Researcher: The target is a sugar epimerase from Pseudomonadota.

Target sequence: MNGDDSNMRELDEAEYDAVWDDFYGKFDFKPSVDGPFPAIKEPRDSITFKFRENYTDSDIDNLAKSISTAFVECGVELEEVYYLDWQHDCYALAPTEIQGSWATGFPDGDYAIFLSKDMAFGTFGHPWENSICVFGDRFVKALLTVSPSILEYSIRNSGCYAEPMRQ

Starting minibinder: GGLMKVKVSARFLNIETGKFEDKVVYFDLDESLTKKELSKEVYIRVDELYAPFPHLELRQAKIKIV

The predicted pose of the binder on its target:
Amino acid sequence: MNGDDSNMRELDEAEYDAVWDDFYGKFDFKPSVDGPFPAIKEPRDSITFKFRENYTDSDIDNLAKSISTAFVECGVELEEVYYLDWQHDCYALAPTEIQGSWATGFPDGDYAIFLSKDMAFGTFGHPWENSICVFGDRFVKALLTVSPSILEYSIRNSGCYAEPMRQ
Amino acid sequence: GGLMKVKVSARFLNIETGKFEDKVVYFDLDESLTKKELSKEVYIRVDELYAPFPHLELRQAKIKIV
Repeated sequence: MNGDDSNMRELDEAEYDAVWDDFYGKFDFKPSVDGPFPAIKEPRDSITFKFRENYTDSDIDNLAKSISTAFVECGVELEEVYYLDWQHDCYALAPTEIQGSWATGFPDGDYAIFLSKDMAFGTFGHPWENSICVFGDRFVKALLTVSPSILEYSIRNSGCYAEPMRQ
Repeated sequence: GGLMKVKVSARFLNIETGKFEDKVVYFDLDESLTKKELSKEVYIRVDELYAPFPHLELRQAKIKIV
């Protein structure tokens, strides 16, 4: 296949193992399909949104573009961020390459995670809670300013349950 | 329905030694499973298979349909 250049870099085994080990350690990640929720120690100044059941492909594309914009607003547009798909291949990519065709942040399979390299900001998508936790003060502010339609009903703030609210 | 053969490359942390242990296991699974259902089924099967070894904590897995 001529000219099919991917701007995503698949993580080799060493980097894959190091990134996951660091993620498990920093977030106390406890994957489970039946709970308890959440599966991580949700960071301070995070917000977790529950997805509605009637989303569209356009909603998912809008989420991916919003995440891309939020990373750019955090000053990492010329750097790589991690896209982690638990139990699957994982990637490093520029924020501007985040798109709705495959790396969306929407957890339609397994845990879907975007992370800055220092793991200070990003998203944690939980496929069995049907939720996404967004974290990092500047990243969260940027994402909420964009106001993607699918991020409507918050269920936790900084890991603490709250009455669902529209955003 | 038919079956698909699934290869799982699993990495465990041995909490007694602090060292990683790599395992490769195969399952025959329903080919009609969605990605979410596949991820859940693999987790359950690996957890059941390694239940006798509570010192092995699953840290990574890779699923490949073969």

Modeller: Every structure and ranking here comes from computational prediction, with nothing measured in an assay.

Researcher: What happens with Lys36Gln in the binder's helix and Lys62Glu in its third strand?

Modeller: The candidate ranks lower than the starting design, our first template. Both mutations remove positive charge, which may suit this acidic target poorly, but neither design docks convincingly enough to tell.

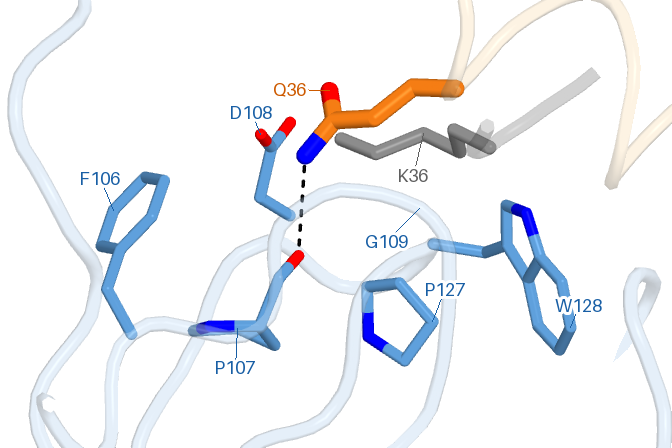
Lys36Gln near target Asp108 and Trp128, with the old side chain gray, the new one orange and target residues blue. Here and below, any dashes link polar atoms that lie close in one sampled model; the description keeps to bonds found in a majority of the models.

Researcher: And Lys62Arg alone?

Modeller: It ranks about level, so the template stays. Arg62 is modelled against target Tyr16, with a salt bridge to Asp89, where the lysine had no reliable placement. These contacts bring no clear gain.

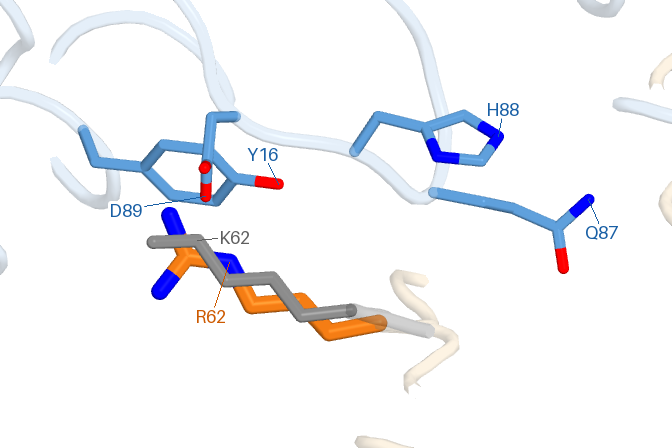
Lys62Arg near target Tyr16 and Asp89.

Researcher: What about Lys62Arg with Ser39Thr in the helix?

Modeller: That ranks lower, and like the template it has no dependable docking. Since Arg62 alone was neutral, the branched threonine or the combination is probably responsible.

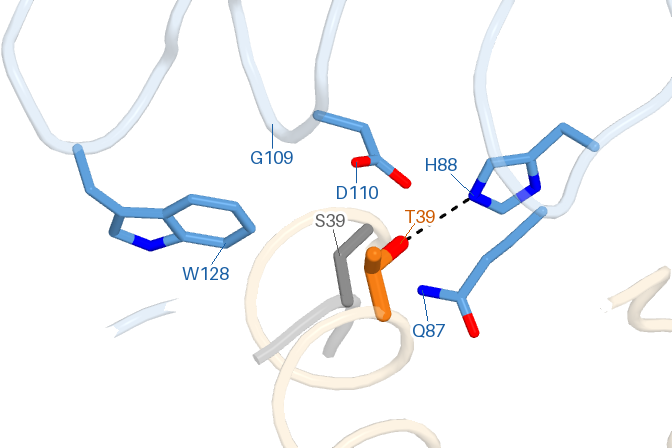
Ser39Thr near target Gln87, His88 and Gly109.

Researcher: Glu57Asp, in the third strand?

Modeller: The ranking holds steady. The side chain shortens but keeps its charge, and the binder's placement remains uncertain.

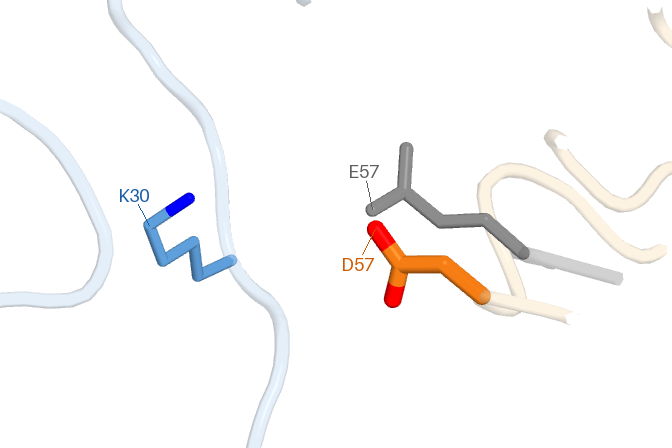
Glu57Asp near target Lys30.

Researcher: How does Lys36Arg do?

Modeller: Much the same as the template. Arginine offers more hydrogen-bond donors than lysine, but this swap alone does not settle the binder on the target.

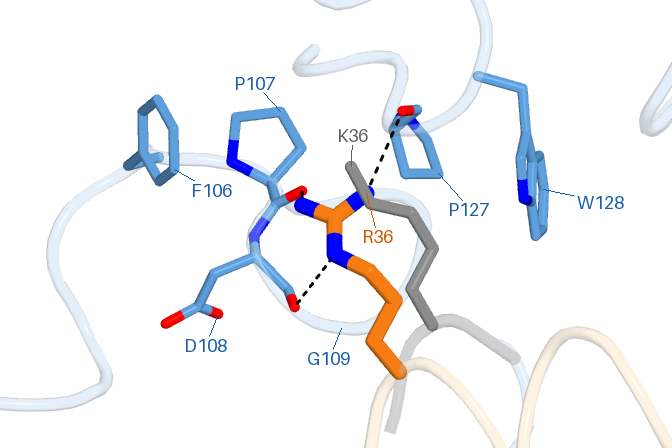
Lys36Arg near target Asp108, Gly109 and Trp128.

Researcher: Arg59Ala and Lys62Arg, both in the third strand?

Modeller: This pair ranks lower. Arg62 was tolerated alone, so losing the long, charged Arg59 side chain may be the cost, though there are no trustworthy contacts to check.

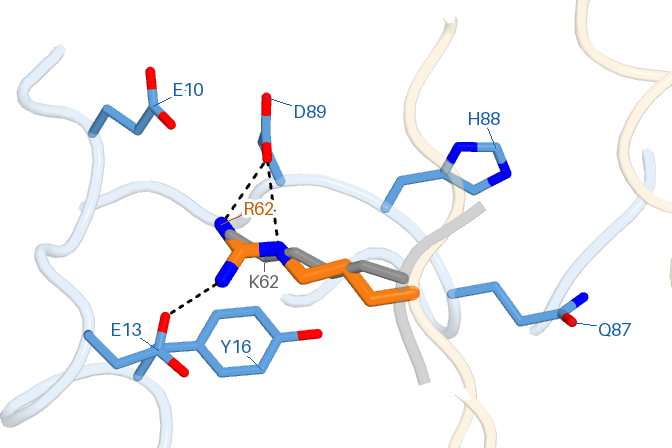
Lys62Arg near target Tyr16, His88 and Asp89.

Researcher: Tyr43Lys, in the helix?

Modeller: No real change in rank. An aromatic ring gives way to a flexible positive chain, but with neither design clearly docked, this says little about the site.

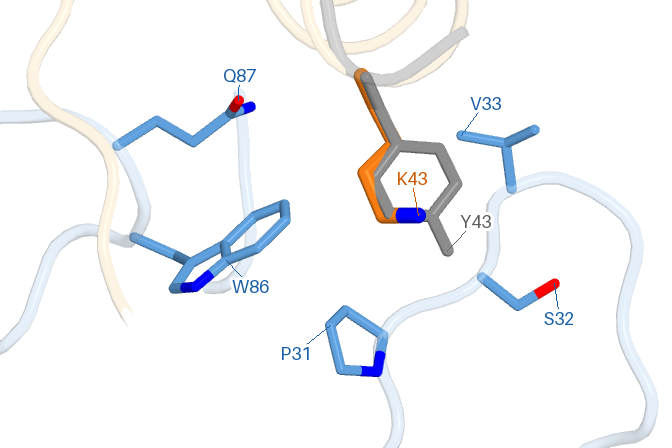
Tyr43Lys near target Pro31, Val33 and Trp86.

Researcher: And Lys36Thr?

Modeller: It also ranks level. Docking stays unresolved, and the charge at 36 seems to matter little in this template.

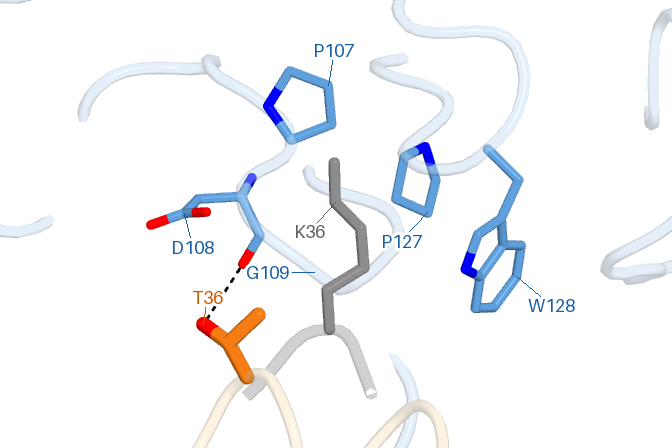
Lys36Thr near target Asp108 and Trp128.

Researcher: What about Arg11Phe in the first strand with Arg59Glu?

Modeller: The candidate ranks lower and is dropped. Making the binder more negative could work against an acidic target, but no reliable complex is available to show it.

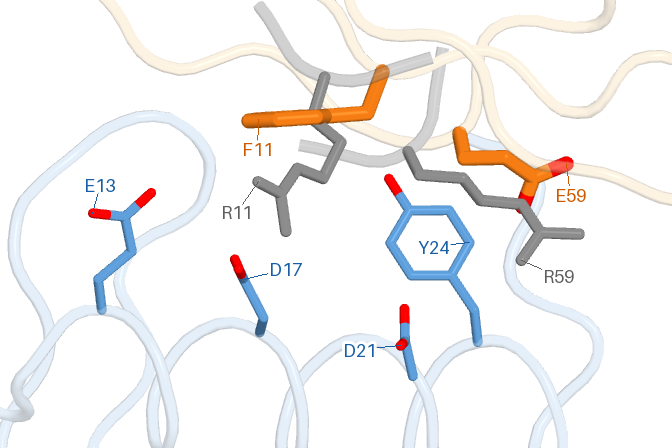
Arg11Phe and Arg59Glu near target Asp17, Asp21 and Tyr24.

Researcher: Lys36Arg together with Ser39Asn?

Modeller: This ranks higher and becomes the template. The previously unplaced binder now has a defined position. Arg36 lies against target Asp108 and Gly109, forming a salt bridge with Asp108. Asn39 rests on target Gln87, hydrogen-bonds to it through its own backbone, and also bonds to the backbone of Gly109.

Arg36 alone changed little, so Asn39 seems to be the difference, by itself or with the arginine. Its amide reaches farther than the hydroxyl of serine or threonine, which may let it span these target loops.

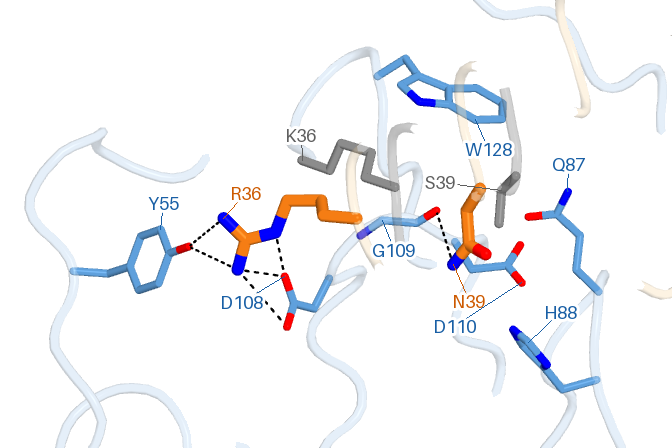
Lys36Arg and Ser39Asn near target Gln87, Asp108 and Gly109.

Researcher: From there, Val42Met in the helix and Ile63Arg in the third strand?

Modeller: They rank far lower. Val42 only grazed target Gln87, while Ile63 packed against it, and the candidate loses its defined docking. Longer side chains may crowd this spot, but either mutation could be responsible.

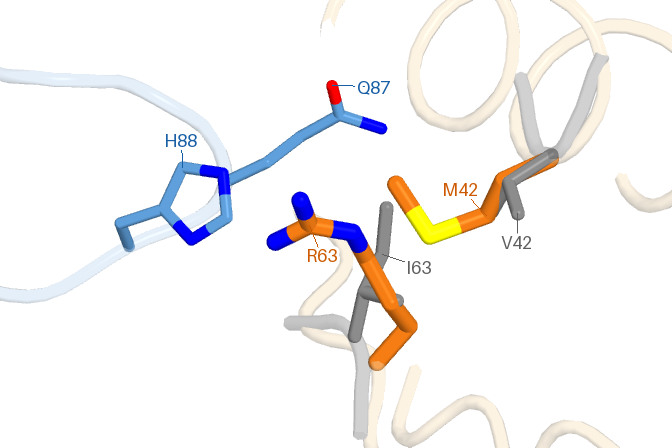
Val42Met and Ile63Arg near target Gln87 and His88, with the candidate overlaid on the earlier design's pose.

Researcher: Arg11Glu with Lys40Tyr in the helix?

Modeller: Again the rank is much lower. Arg11 had a salt bridge with target Asp17, and Lys40 lay against target Val33 and Trp128. No credible arrangement survives. Glutamate would be expected to repel Asp17, and a rigid ring may not fit where lysine's flexible chain did, but the effects cannot be separated.

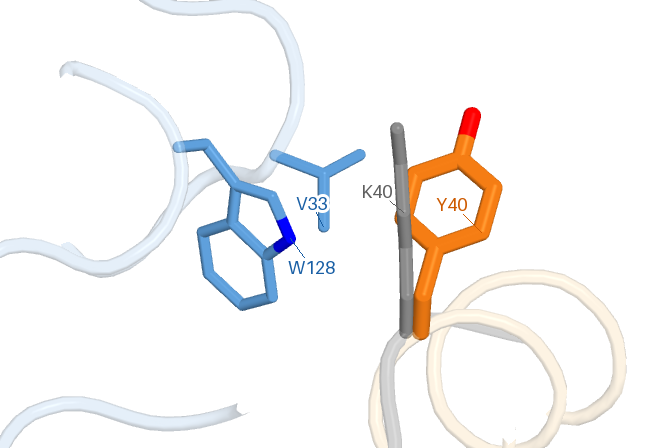
Lys40Tyr near target Val33 and Trp128.

Researcher: What does Tyr43Phe do?

Modeller: It ranks higher and is carried forward. Tyr43 hydrogen-bonded to the backbone of target Pro31 and Ser32, and packed against those residues, Val33, Trp86 and Trp128. Phenylalanine gives up the hydrogen bonds and keeps the packing. In this largely hydrophobic patch, the bonds may not have repaid the cost of stripping water from the hydroxyl.

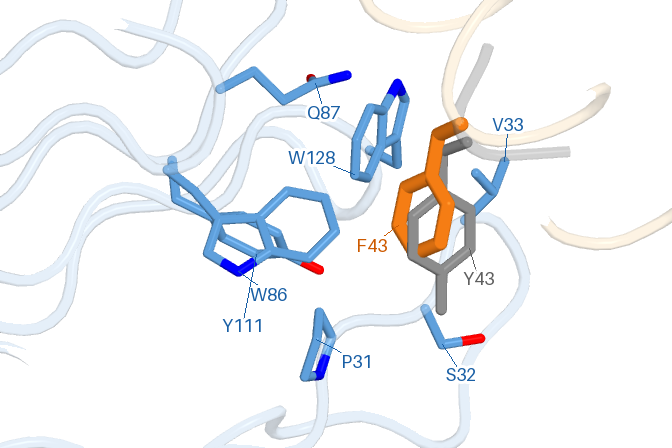
Tyr43Phe near target Pro31, Ser32, Val33, Trp86 and Trp128.

Researcher: Then Lys40Leu with Phe43His?

Modeller: That candidate falls far lower. Both original residues touched target Val33 and Trp128, with Phe43 also covering Pro31, Ser32 and Trp86, and now the docking becomes uncertain. Histidine is smaller and more polar, while leucine is branched and lacks lysine's reach and charge. Either could disturb the patch.

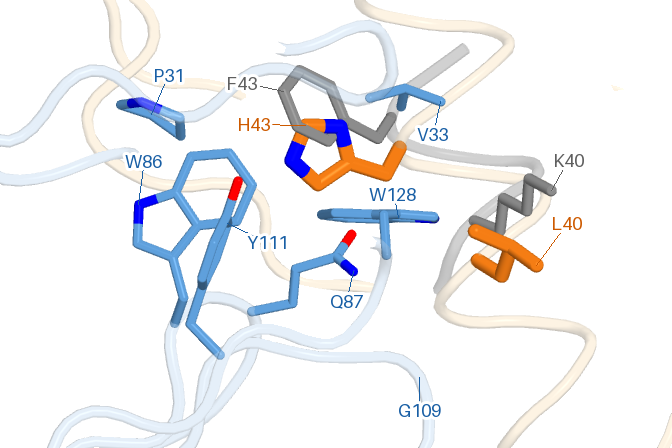
Lys40Leu and Phe43His near target Val33, Trp86 and Trp128.

Researcher: Ile15Lys, in a binder loop?

Modeller: It ranks lower. Neither residue touches the target consistently, so contacts do not explain the result. Extra positive charge evidently does not help everywhere.

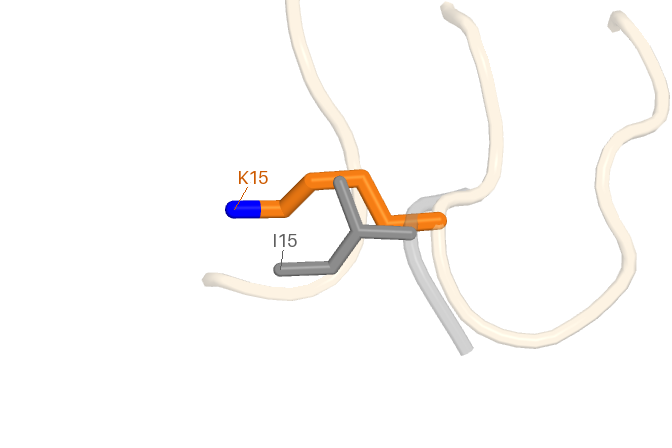
Ile15Lys, with no target residue close enough to draw.

Researcher: Asp22Arg, in the second strand?

Modeller: This one ranks higher, giving a new template. Asp22 had no lasting contact, whereas Arg22 lies against target Glu13 and forms salt bridges with Glu13 and Asp17. The binder's Arg11 also gains packing on Asp17 and a salt bridge with Asp21. These acids line a target helix, so a long positive side chain plausibly complements them where aspartate could not.

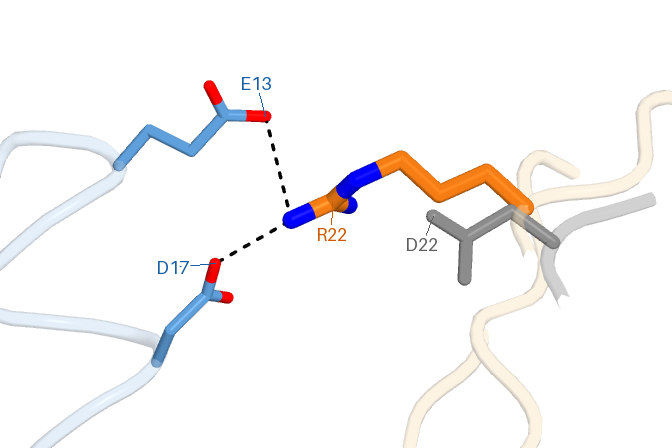
Asp22Arg near target Glu13 and Asp17.

Researcher: How about Arg11Lys and Arg59Met?

Modeller: Together they rank far lower. Arg11 bridged target Asp17 and Asp21, while Arg59 packed on target Tyr24 and used its backbone to hydrogen-bond with Tyr24 and Trp86. The candidate has no dependable placement. Lysine keeps the charge but may span the acids less well, and methionine loses a positive group that can favor aromatic rings. Neither is tested alone.

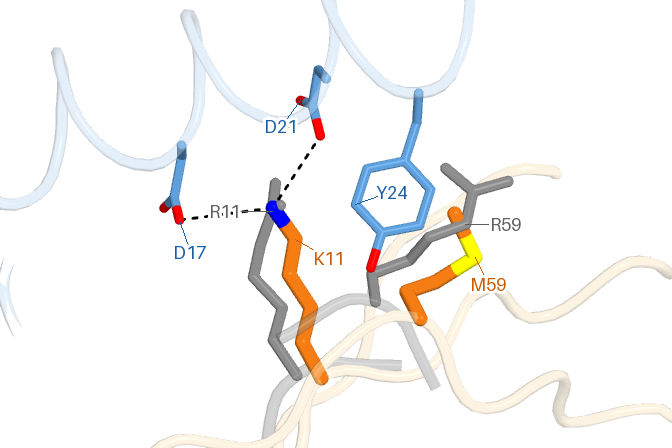
Arg11Lys and Arg59Met near target Asp17, Asp21 and Tyr24.

Researcher: Val24Thr and Leu29Ile, both in the second strand?

Modeller: The pair ranks higher and joins the template. Neither position has a steady target contact before or after. Elsewhere, binder Asn39 picks up packing on target Gln87 and loses a hydrogen bond to His88, while binder Ile63 loses its packing on His88. These shifts do not clearly explain the gain. Both new residues are beta-branched and suit strands, so an effect on the binder's fold is possible.

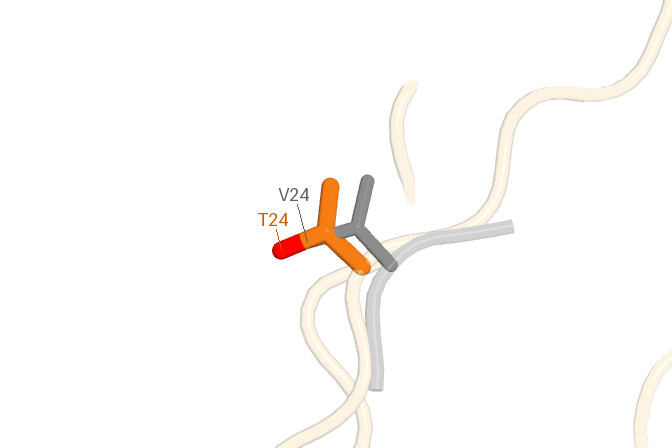
Val24Thr, with no target residue close enough to draw.

Researcher: And Glu37Gln, in the helix?

Modeller: The rank is essentially unchanged, so the template stays. Neither side chain engages the target steadily, which fits the small effect of removing this charge.

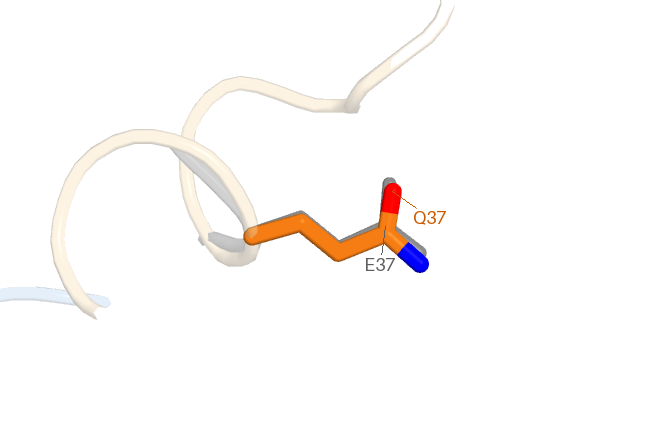
Glu37Gln, with no target residue close enough to draw.

Researcher: Which design comes out best overall?

Modeller: The one carrying Asp22Arg, Val24Thr, Leu29Ile, Lys36Arg, Ser39Asn and Tyr43Phe. It ranks far higher than the start and has a confidently predicted interface.

Its sequence: GGLMKVKVSARFLNIETGKFERKTVYFDIDESLTKRELNKEVFIRVDELYAPFPHLELRQAKIKIV

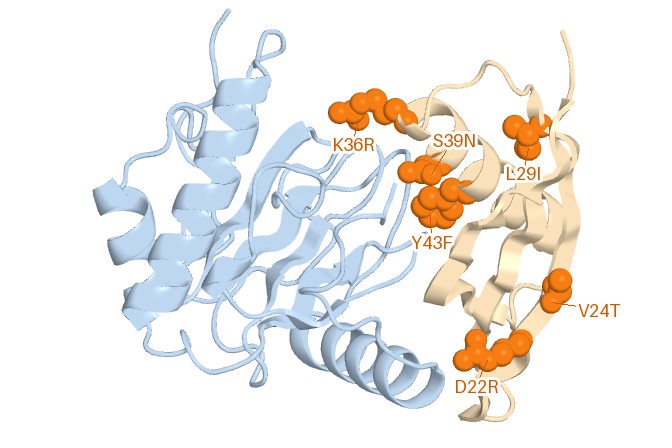
The final complex, with the target pale blue, the binder pale orange and side chains that differ from the start as orange spheres.

Researcher: What does this target want from a binder?

Modeller: The predictions favor positive side chains placed against its acids: Arg11 and Arg22 facing target Glu13, Asp17 and Asp21, Arg36 facing Asp108, and Lys62 facing Asp89. They favor an amide at binder position 39, between target Gln87 and Gly109, and a nonpolar ring at 43, against Pro31, Ser32, Val33 and Trp86. Beside it, the binder's Lys40 lies on Val33 and Trp128.

The binder's third strand supplies much of the rest. Leu58 and Ala61 pack on target Trp86, Arg59 on Tyr24, and Gln60 on Tyr16 and Trp20, while Ile63 pairs backbone to backbone with Gln87. In the second strand, Phe20 rests on target Asp21.

The predictions argue against replacing Arg11, Arg59 or Lys40, lengthening residues 42 and 63, or putting histidine at 43, though each warning comes from paired mutations. Positions away from the target also deserve care, since mutations there move the ranking in both directions.